Biochemist: The target is a MarR-family DNA-binding transcriptional regulator from Clostridium, and the site is a mostly helical surface mixing hydrophobic and charged side chains.

The target sequence is: MEISDELYETYSELIKIKGECSCKLIDELNMSELTLRQIEYIKKFDRCDYVTTSELAKILELSKPSVTEMIKKFIKLECIYKQKCNEDGRVYYLHLTEKGRCIARFEELTVRKLVDRILDSLEEDEIKTLISLLSKIK

The starting minibinder, 89 residues long, is: MSEYLKLYDEVIDLVIELLKLSNIEDLVEPQKKEHEEFKKEHGEDPPNKEEVKARLNVMRATVKLFGDKDPEKSKKILKKIDEALELLN

Here is the predicted structure of the unmutated complex.
Amino acid sequence: MEISDELYETYSELIKIKGECSCKLIDELNMSELTLRQIEYIKKFDRCDYVTTSELAKILELSKPSVTEMIKKFIKLECIYKQKCNEDGRVYYLHLTEKGRCIARFEELTVRKLVDRILDSLEEDEIKTLISLLSKIK
Amino acid sequence: MSEYLKLYDEVIDLVIELLKLSNIEDLVEPQKKEHEEFKKEHGEDPPNKEEVKARLNVMRATVKLFGDKDPEKSKKILKKIDEALELLN
């Protein structure tokens, strides 16, 4: 077996492990209940501080009825919550939950889970060597 | 302060401590910081029971996903979450 074939097989196993990490996150976060567009909206929301419904509609470039329906779904799926303003009882501020933040940062969290698997499998010296070798790949 | 709210506040702090082991405490810290800043600017009642229940369930999932590095703390947090949820039923 040539060394390139051996490297291909070894790297392919790492890709499978990453896929296992992402599947576990998808299941625990119930991400199959969201469309790709809704996930993109959650990512945009993650870049905001707490906002009103009107402010979110502007940020997402959605009509107010559309964002209102989306908010109902995100609350039901526990991706966001509302907080009422005491100064004006007609105003609600919207917040991402930690589930919403996990969904927004899904790719980063998948990589962190993969890193955890690597850290659990290797000795400290091996980890330092791995970091050094990977850093050479530009 | 009701018993479930005391447990809820304790759970948040424990989850932040747990998530620091994986450098992902920013999943929860902004929620706590936003809550404190909201109180300063606008005043606030405590979150209602349905909000607390939803947040506790999400924190349970977060602990299951990221609690590997401290299994004993993870068990403690999950137990406290279950206790708080029981008080909310």

Structural biologist: Every structure and binding outcome here is computed, and none is measured. Each trial is compared with the parent, meaning the best design so far.

Biochemist: How do you rate p.His35Ser with p.Lys53Arg: helpful, harmful or neutral?

Structural biologist: Helpful, by prediction, so both enter the parent. Binder His35 only grazes target Gln83, and Ser35 has no steady partner. Neither does lysine or arginine at binder position 53, so the contacts don't explain the gain.

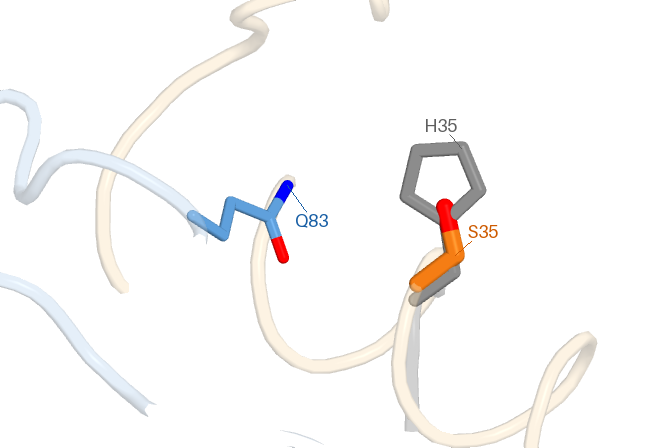
The change p.His35Ser is shown near target Gln83, with the old side chain gray, the new one orange and target residues blue. Only one of the repeated predictions is pictured each time, with dashes for its possible hydrogen bonds; only those that persist from model to model count as bonds in the text.

Biochemist: What do p.Asp26Leu and p.Lys64Arg do to binding?

Structural biologist: They weaken predicted binding, and the parent stays. Binder Asp26 forms a salt bridge with target Arg105, while binder Lys64 has no steady contact. Leucine cannot pair with that charge, but the variant's placement is uncertain and either change could be responsible.

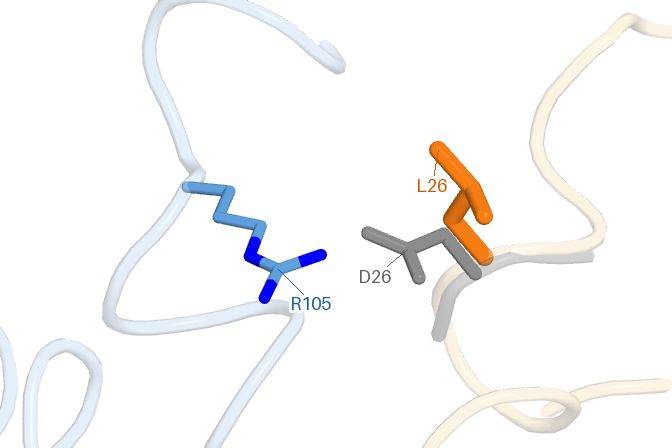
The change p.Asp26Leu is shown with target Arg105.

Biochemist: Would p.Phe38Gln with p.Asp68Asn hurt how this binder sticks?

Structural biologist: Yes, they're predicted to hurt badly, so neither is kept. Binder Phe38 rests against target Tyr50, Gln83 and Tyr93, whereas binder Asp68 just brushes target Lys113. Lost aromatic packing is a plausible cause, though there is no reliable pose to confirm it.

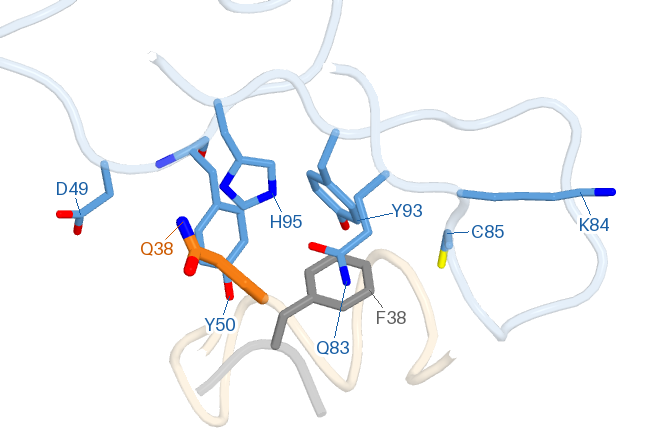
The change p.Phe38Gln is overlaid on the parent's pose near target Tyr50, Gln83 and Tyr93.

Biochemist: How would p.Arg55Leu and p.Met59Tyr change the interaction?

Structural biologist: They're expected to weaken it, and both are dropped. Binder Arg55 lies against target Tyr81, and binder Met59 has a backbone hydrogen bond with target Glu98. The variant can't be placed confidently, so the cause stays open.

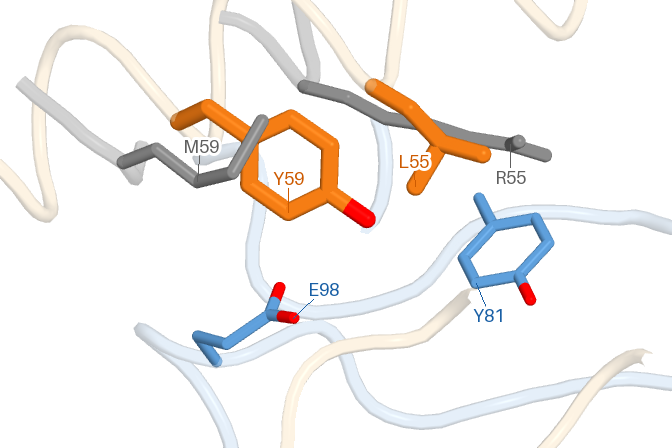
The changes p.Arg55Leu and p.Met59Tyr are shown with target Tyr81 and Glu98.

Biochemist: Does p.Ile24Val help, hurt or make no difference?

Structural biologist: It hurts in the prediction, so isoleucine stays. Binder Ile24 packs against target Leu109 and Arg112. Valine is one carbon smaller and may reach them less well, although its own contacts are uncertain.

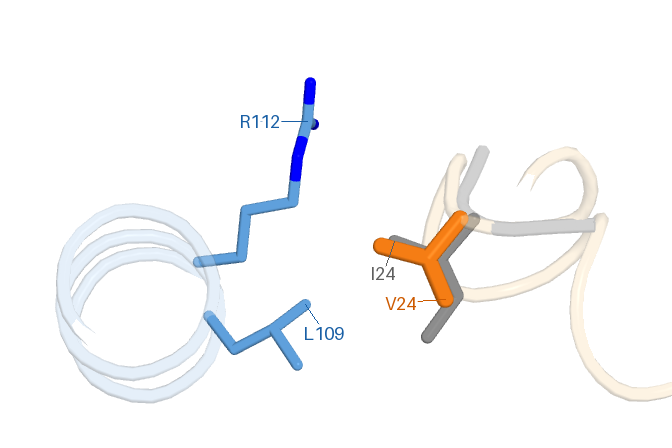
The change p.Ile24Val is shown with target Leu109 and Arg112.

Biochemist: What does p.Phe38Ile do to binding?

Structural biologist: It weakens modelled binding and isn't kept. No dependable pose emerges, but isoleucine is still hydrophobic, which suggests that target Tyr50, Gln83 and Tyr93 suit a broad, flat ring. The glutamine trial fits that reading too.

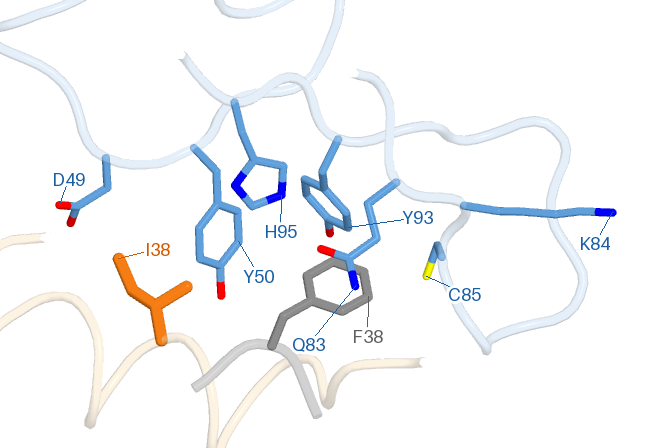
The change p.Phe38Ile is overlaid on the parent's pose beside target Tyr50, Gln83 and Tyr93.

Biochemist: Would p.Leu27Glu with p.Leu65Met hurt the binder's hold?

Structural biologist: Yes, the predicted loss is large, and both leucines stay. Binder Leu27 contacts target Arg101, Cys102 and Leu109, and binder Leu65 contacts target Lys24 and Glu28. Each also makes a backbone hydrogen bond. Glutamate may put a charge against nonpolar atoms, and methionine is more flexible than leucine, but the variant has no trustworthy pose and the effects can't be separated.

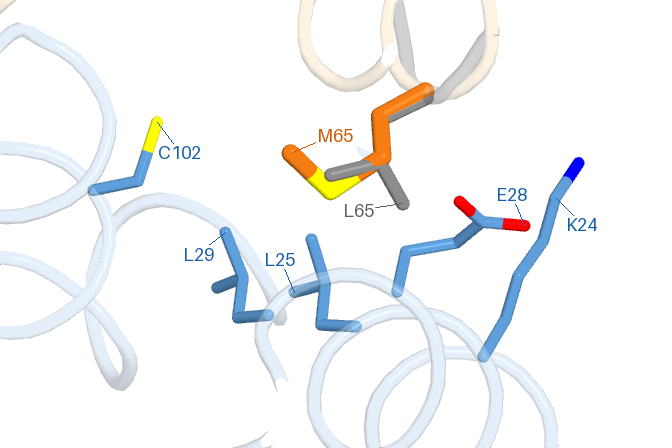
The change p.Leu65Met is overlaid on the parent's pose near target Lys24, Leu25, Glu28 and Leu29.

Biochemist: How would p.Phe66Met alter the interaction?

Structural biologist: It's predicted to weaken it greatly, so the parent stands. Binder Phe66 sits against target Leu25, Leu109 and Lys113. Methionine's placement is unresolved, but a thin, flexible chain probably can't cover that patch as a rigid ring does.

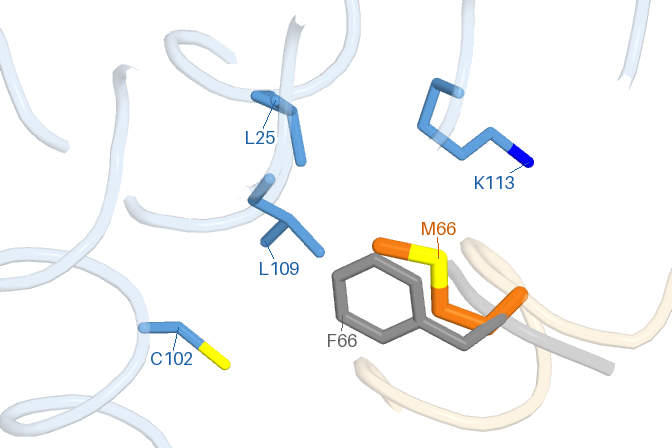
The change p.Phe66Met is shown with target Leu25, Cys102, Leu109 and Lys113.

Biochemist: How do you rate p.Asp26Ser?

Structural biologist: It's predicted to help and joins the parent. The salt bridge to target Arg105 becomes a hydrogen bond. Elsewhere, binder Glu41 loses its hydrogen bond to target Tyr50, and binder His42 its packing against target Tyr93. A neutral polar group seems acceptable here, but these contacts don't account for an improvement.

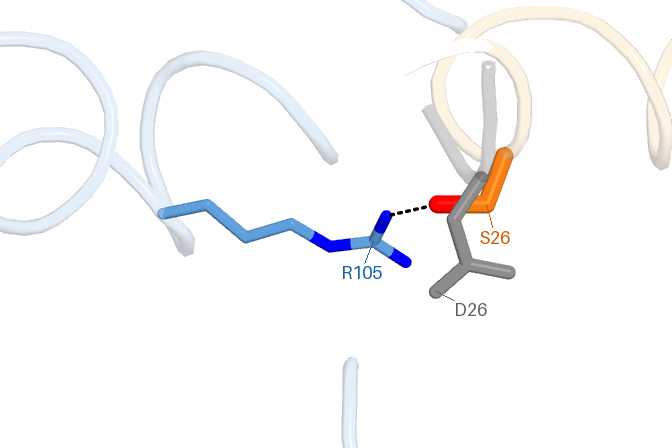
The change p.Asp26Ser is shown with target Arg105.

Biochemist: What do p.Leu27Met and p.Glu50Asn do to binding?

Structural biologist: They sharply weaken predicted binding, and neither is kept. Binder Met27 retains the backbone hydrogen bond to target Arg101 but stops packing against it, touching target Arg105 and Glu108 as well as Cys102 and Leu109. Binder Asn50 skims target Glu78, where glutamate had no steady partner.

Binder Ser22 switches from target Arg112 to Asp116, and binder Pro30 leaves target Arg101. Target Glu98 gains a salt bridge from binder Arg55 but loses a hydrogen bond from binder Thr62. Both trials replacing Leu27 fare very poorly, hinting that its branched shape matters, though neither isolates it.

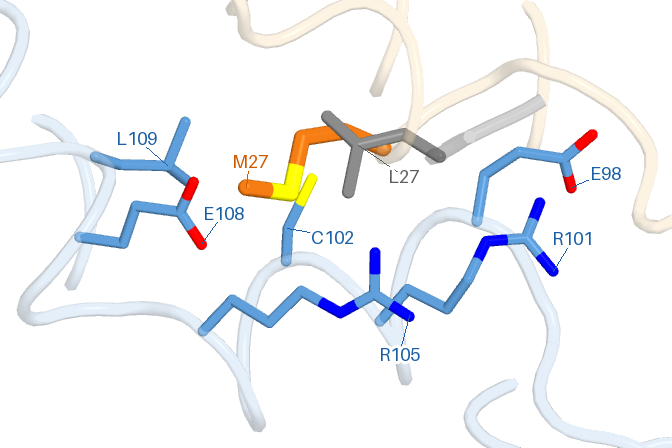
The change p.Leu27Met is shown with target Arg101, Cys102, Arg105, Glu108 and Leu109.

Biochemist: Would p.Ser26Asp with p.His42Asn hurt binding?

Structural biologist: No, they're predicted to help, and both carry forward. Binder Asp26 regains its salt bridge to target Arg105. Binder His42 has a backbone hydrogen bond to target Asn86, which Asn42 hardly reaches. Only Asn42 distinguishes this design from the earlier Asp26 parent, so it appears useful, for reasons the contacts don't reveal.

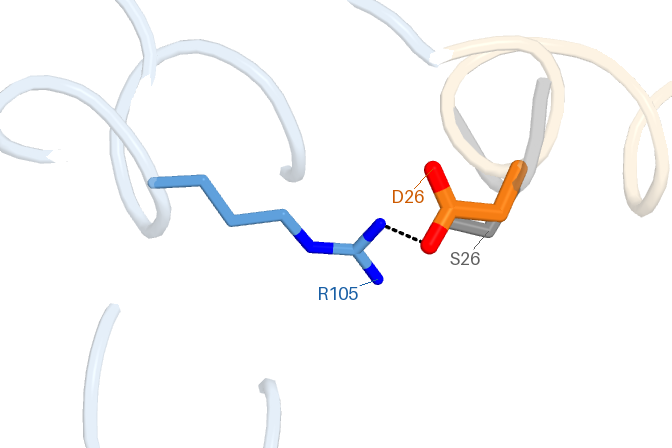
The change p.Ser26Asp is shown with target Arg105.

Biochemist: How would p.Glu50Ile and p.Thr62Tyr change the interaction?

Structural biologist: They're expected to strengthen it, giving a new parent. Binder position 50 goes from no steady contact to packing against target Glu78. Binder position 62 trades a hydrogen bond with target Glu98 for packing against target Leu109, a natural partner for a ring.

The pose also shifts. Binder Asp26 moves its salt bridge from target Arg105 to Arg112, and binder Ser22 leaves Arg112 to hydrogen-bond with target Asp116. Binder Gln31 gains a hydrogen bond to target Glu98, while binder Ile24 loses target Leu109. The added packing may help, but neither change earns the credit alone.

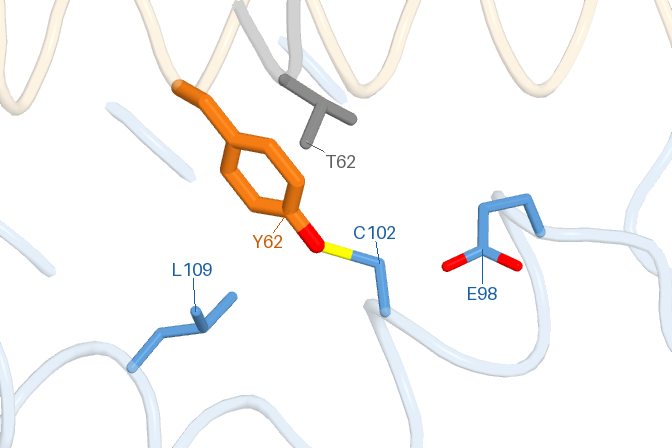
The change p.Thr62Tyr is shown with target Glu98, Cys102 and Leu109.

Biochemist: Is p.Glu51Trp with p.Tyr62Arg helpful, harmful or neutral?

Structural biologist: Very harmful, by prediction, so the parent stays. Binder Glu51 lies against target Tyr81 and Thr97, forms a salt bridge with target Arg101, and hydrogen-bonds to the backbone of target Glu98 despite their like charges. Tryptophan removes that carboxylate, while arginine replaces the ring on target Leu109 with a charge. Either could be costly, and the new contacts are unknown.

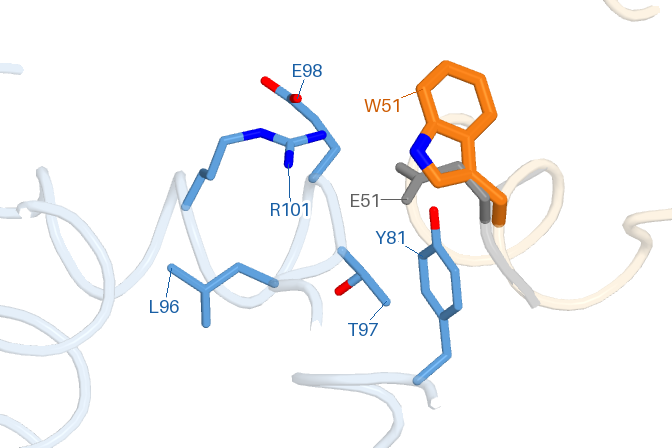
The change p.Glu51Trp is overlaid on the parent's pose near target Tyr81, Thr97, Glu98 and Arg101.

Biochemist: What do p.Asn57Thr and p.Ala61Leu do to binding?

Structural biologist: They strengthen computed binding, and both are kept. Binder Ala61 touches only target Glu28, whereas leucine also reaches target Lys24, Leu25 and Leu29. Binder position 57 goes from no steady contact to grazing target Glu28 and Leu29. Target Leu109 gains binder Leu65 and Phe66 and loses binder Leu27, while Leu65 leaves target Leu25. Leucine plausibly fills a hydrophobic patch, though it isn't tried alone.

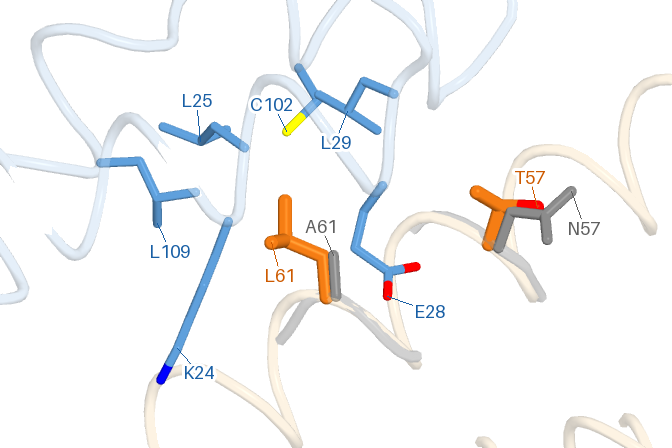
The changes p.Ala61Leu and p.Asn57Thr are shown with target Lys24, Leu25, Glu28 and Leu29.

Biochemist: Would p.Arg53Tyr with p.Phe66Tyr hurt how the binder sticks?

Structural biologist: Yes, severely in the prediction, and both are dropped. Binder Arg53 now forms a salt bridge with target Glu78, which tyrosine can't replace. Binder Phe66 nestles among target Leu109, Arg112, Lys113 and Asp116, where an added hydroxyl might be crowded or cut off from water. Without a reliable pose, both remain possibilities.

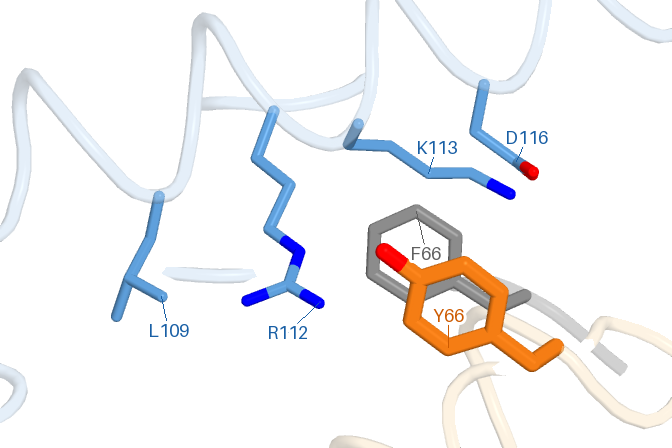
The change p.Phe66Tyr is shown with target Leu109, Arg112, Lys113 and Asp116.

Biochemist: How would p.Val58His change the interaction?

Structural biologist: It's predicted to weaken it greatly, so valine stays. Binder Val58 fits against target Glu98, Lys99 and Cys102. Histidine can't be placed with confidence, but it is probably too bulky or polar for that space.

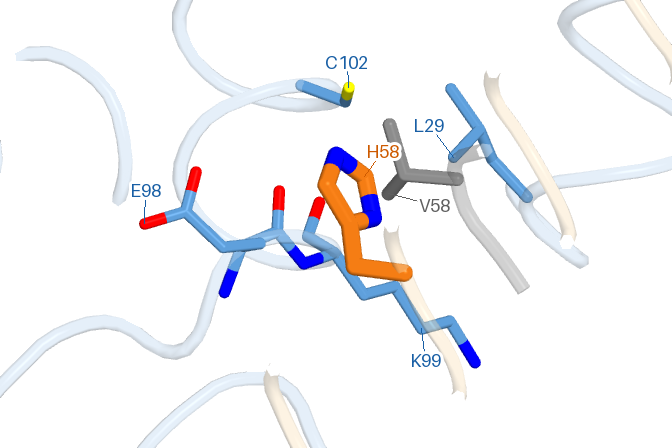
The change p.Val58His is shown with target Leu29, Glu98, Lys99 and Cys102.

Biochemist: Which design ranks best overall?

Structural biologist: The one carrying p.His35Ser, p.His42Asn, p.Glu50Ile, p.Lys53Arg, p.Asn57Thr, p.Ala61Leu and p.Thr62Tyr. It ranks far above the start, with a confidently predicted interface.

Its sequence is: MSEYLKLYDEVIDLVIELLKLSNIEDLVEPQKKESEEFKKENGEDPPNKIEVRARLTVMRLYVKLFGDKDPEKSKKILKKIDEALELLN

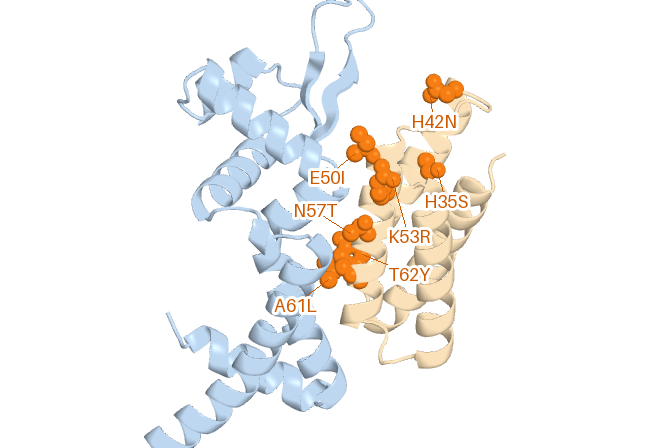
The final complex shows the target in pale blue and the binder in pale orange, with side chains that differ from the start as orange spheres.

Biochemist: So what does this target want from a binder?

Structural biologist: The predictions favor a hydrophobic face on the binder's third helix: compact Val58 against target Cys102, Leu61 against target Leu25 and Leu29, and Tyr62, Leu65 and Phe66 around target Leu109. Ile50 adds packing against target Glu78.

Around that face they favor complementary charges. Binder Asp26 and Glu51 pair with target Arg112 and Arg101, respectively. Binder Arg53 meets target Glu78, binder Arg60 and Lys64 meet target Glu28, and binder Lys69 meets target Asp116 and Asp120.

On the binder, they disfavor histidine at 58, methionine at 66 and, in the earlier pose, trimming Ile24 or removing the ring of Phe38. Replacing Leu27, Glu51, Arg53 or Tyr62, or adding a hydroxyl to Phe66, also looks risky, though that evidence comes only from paired changes.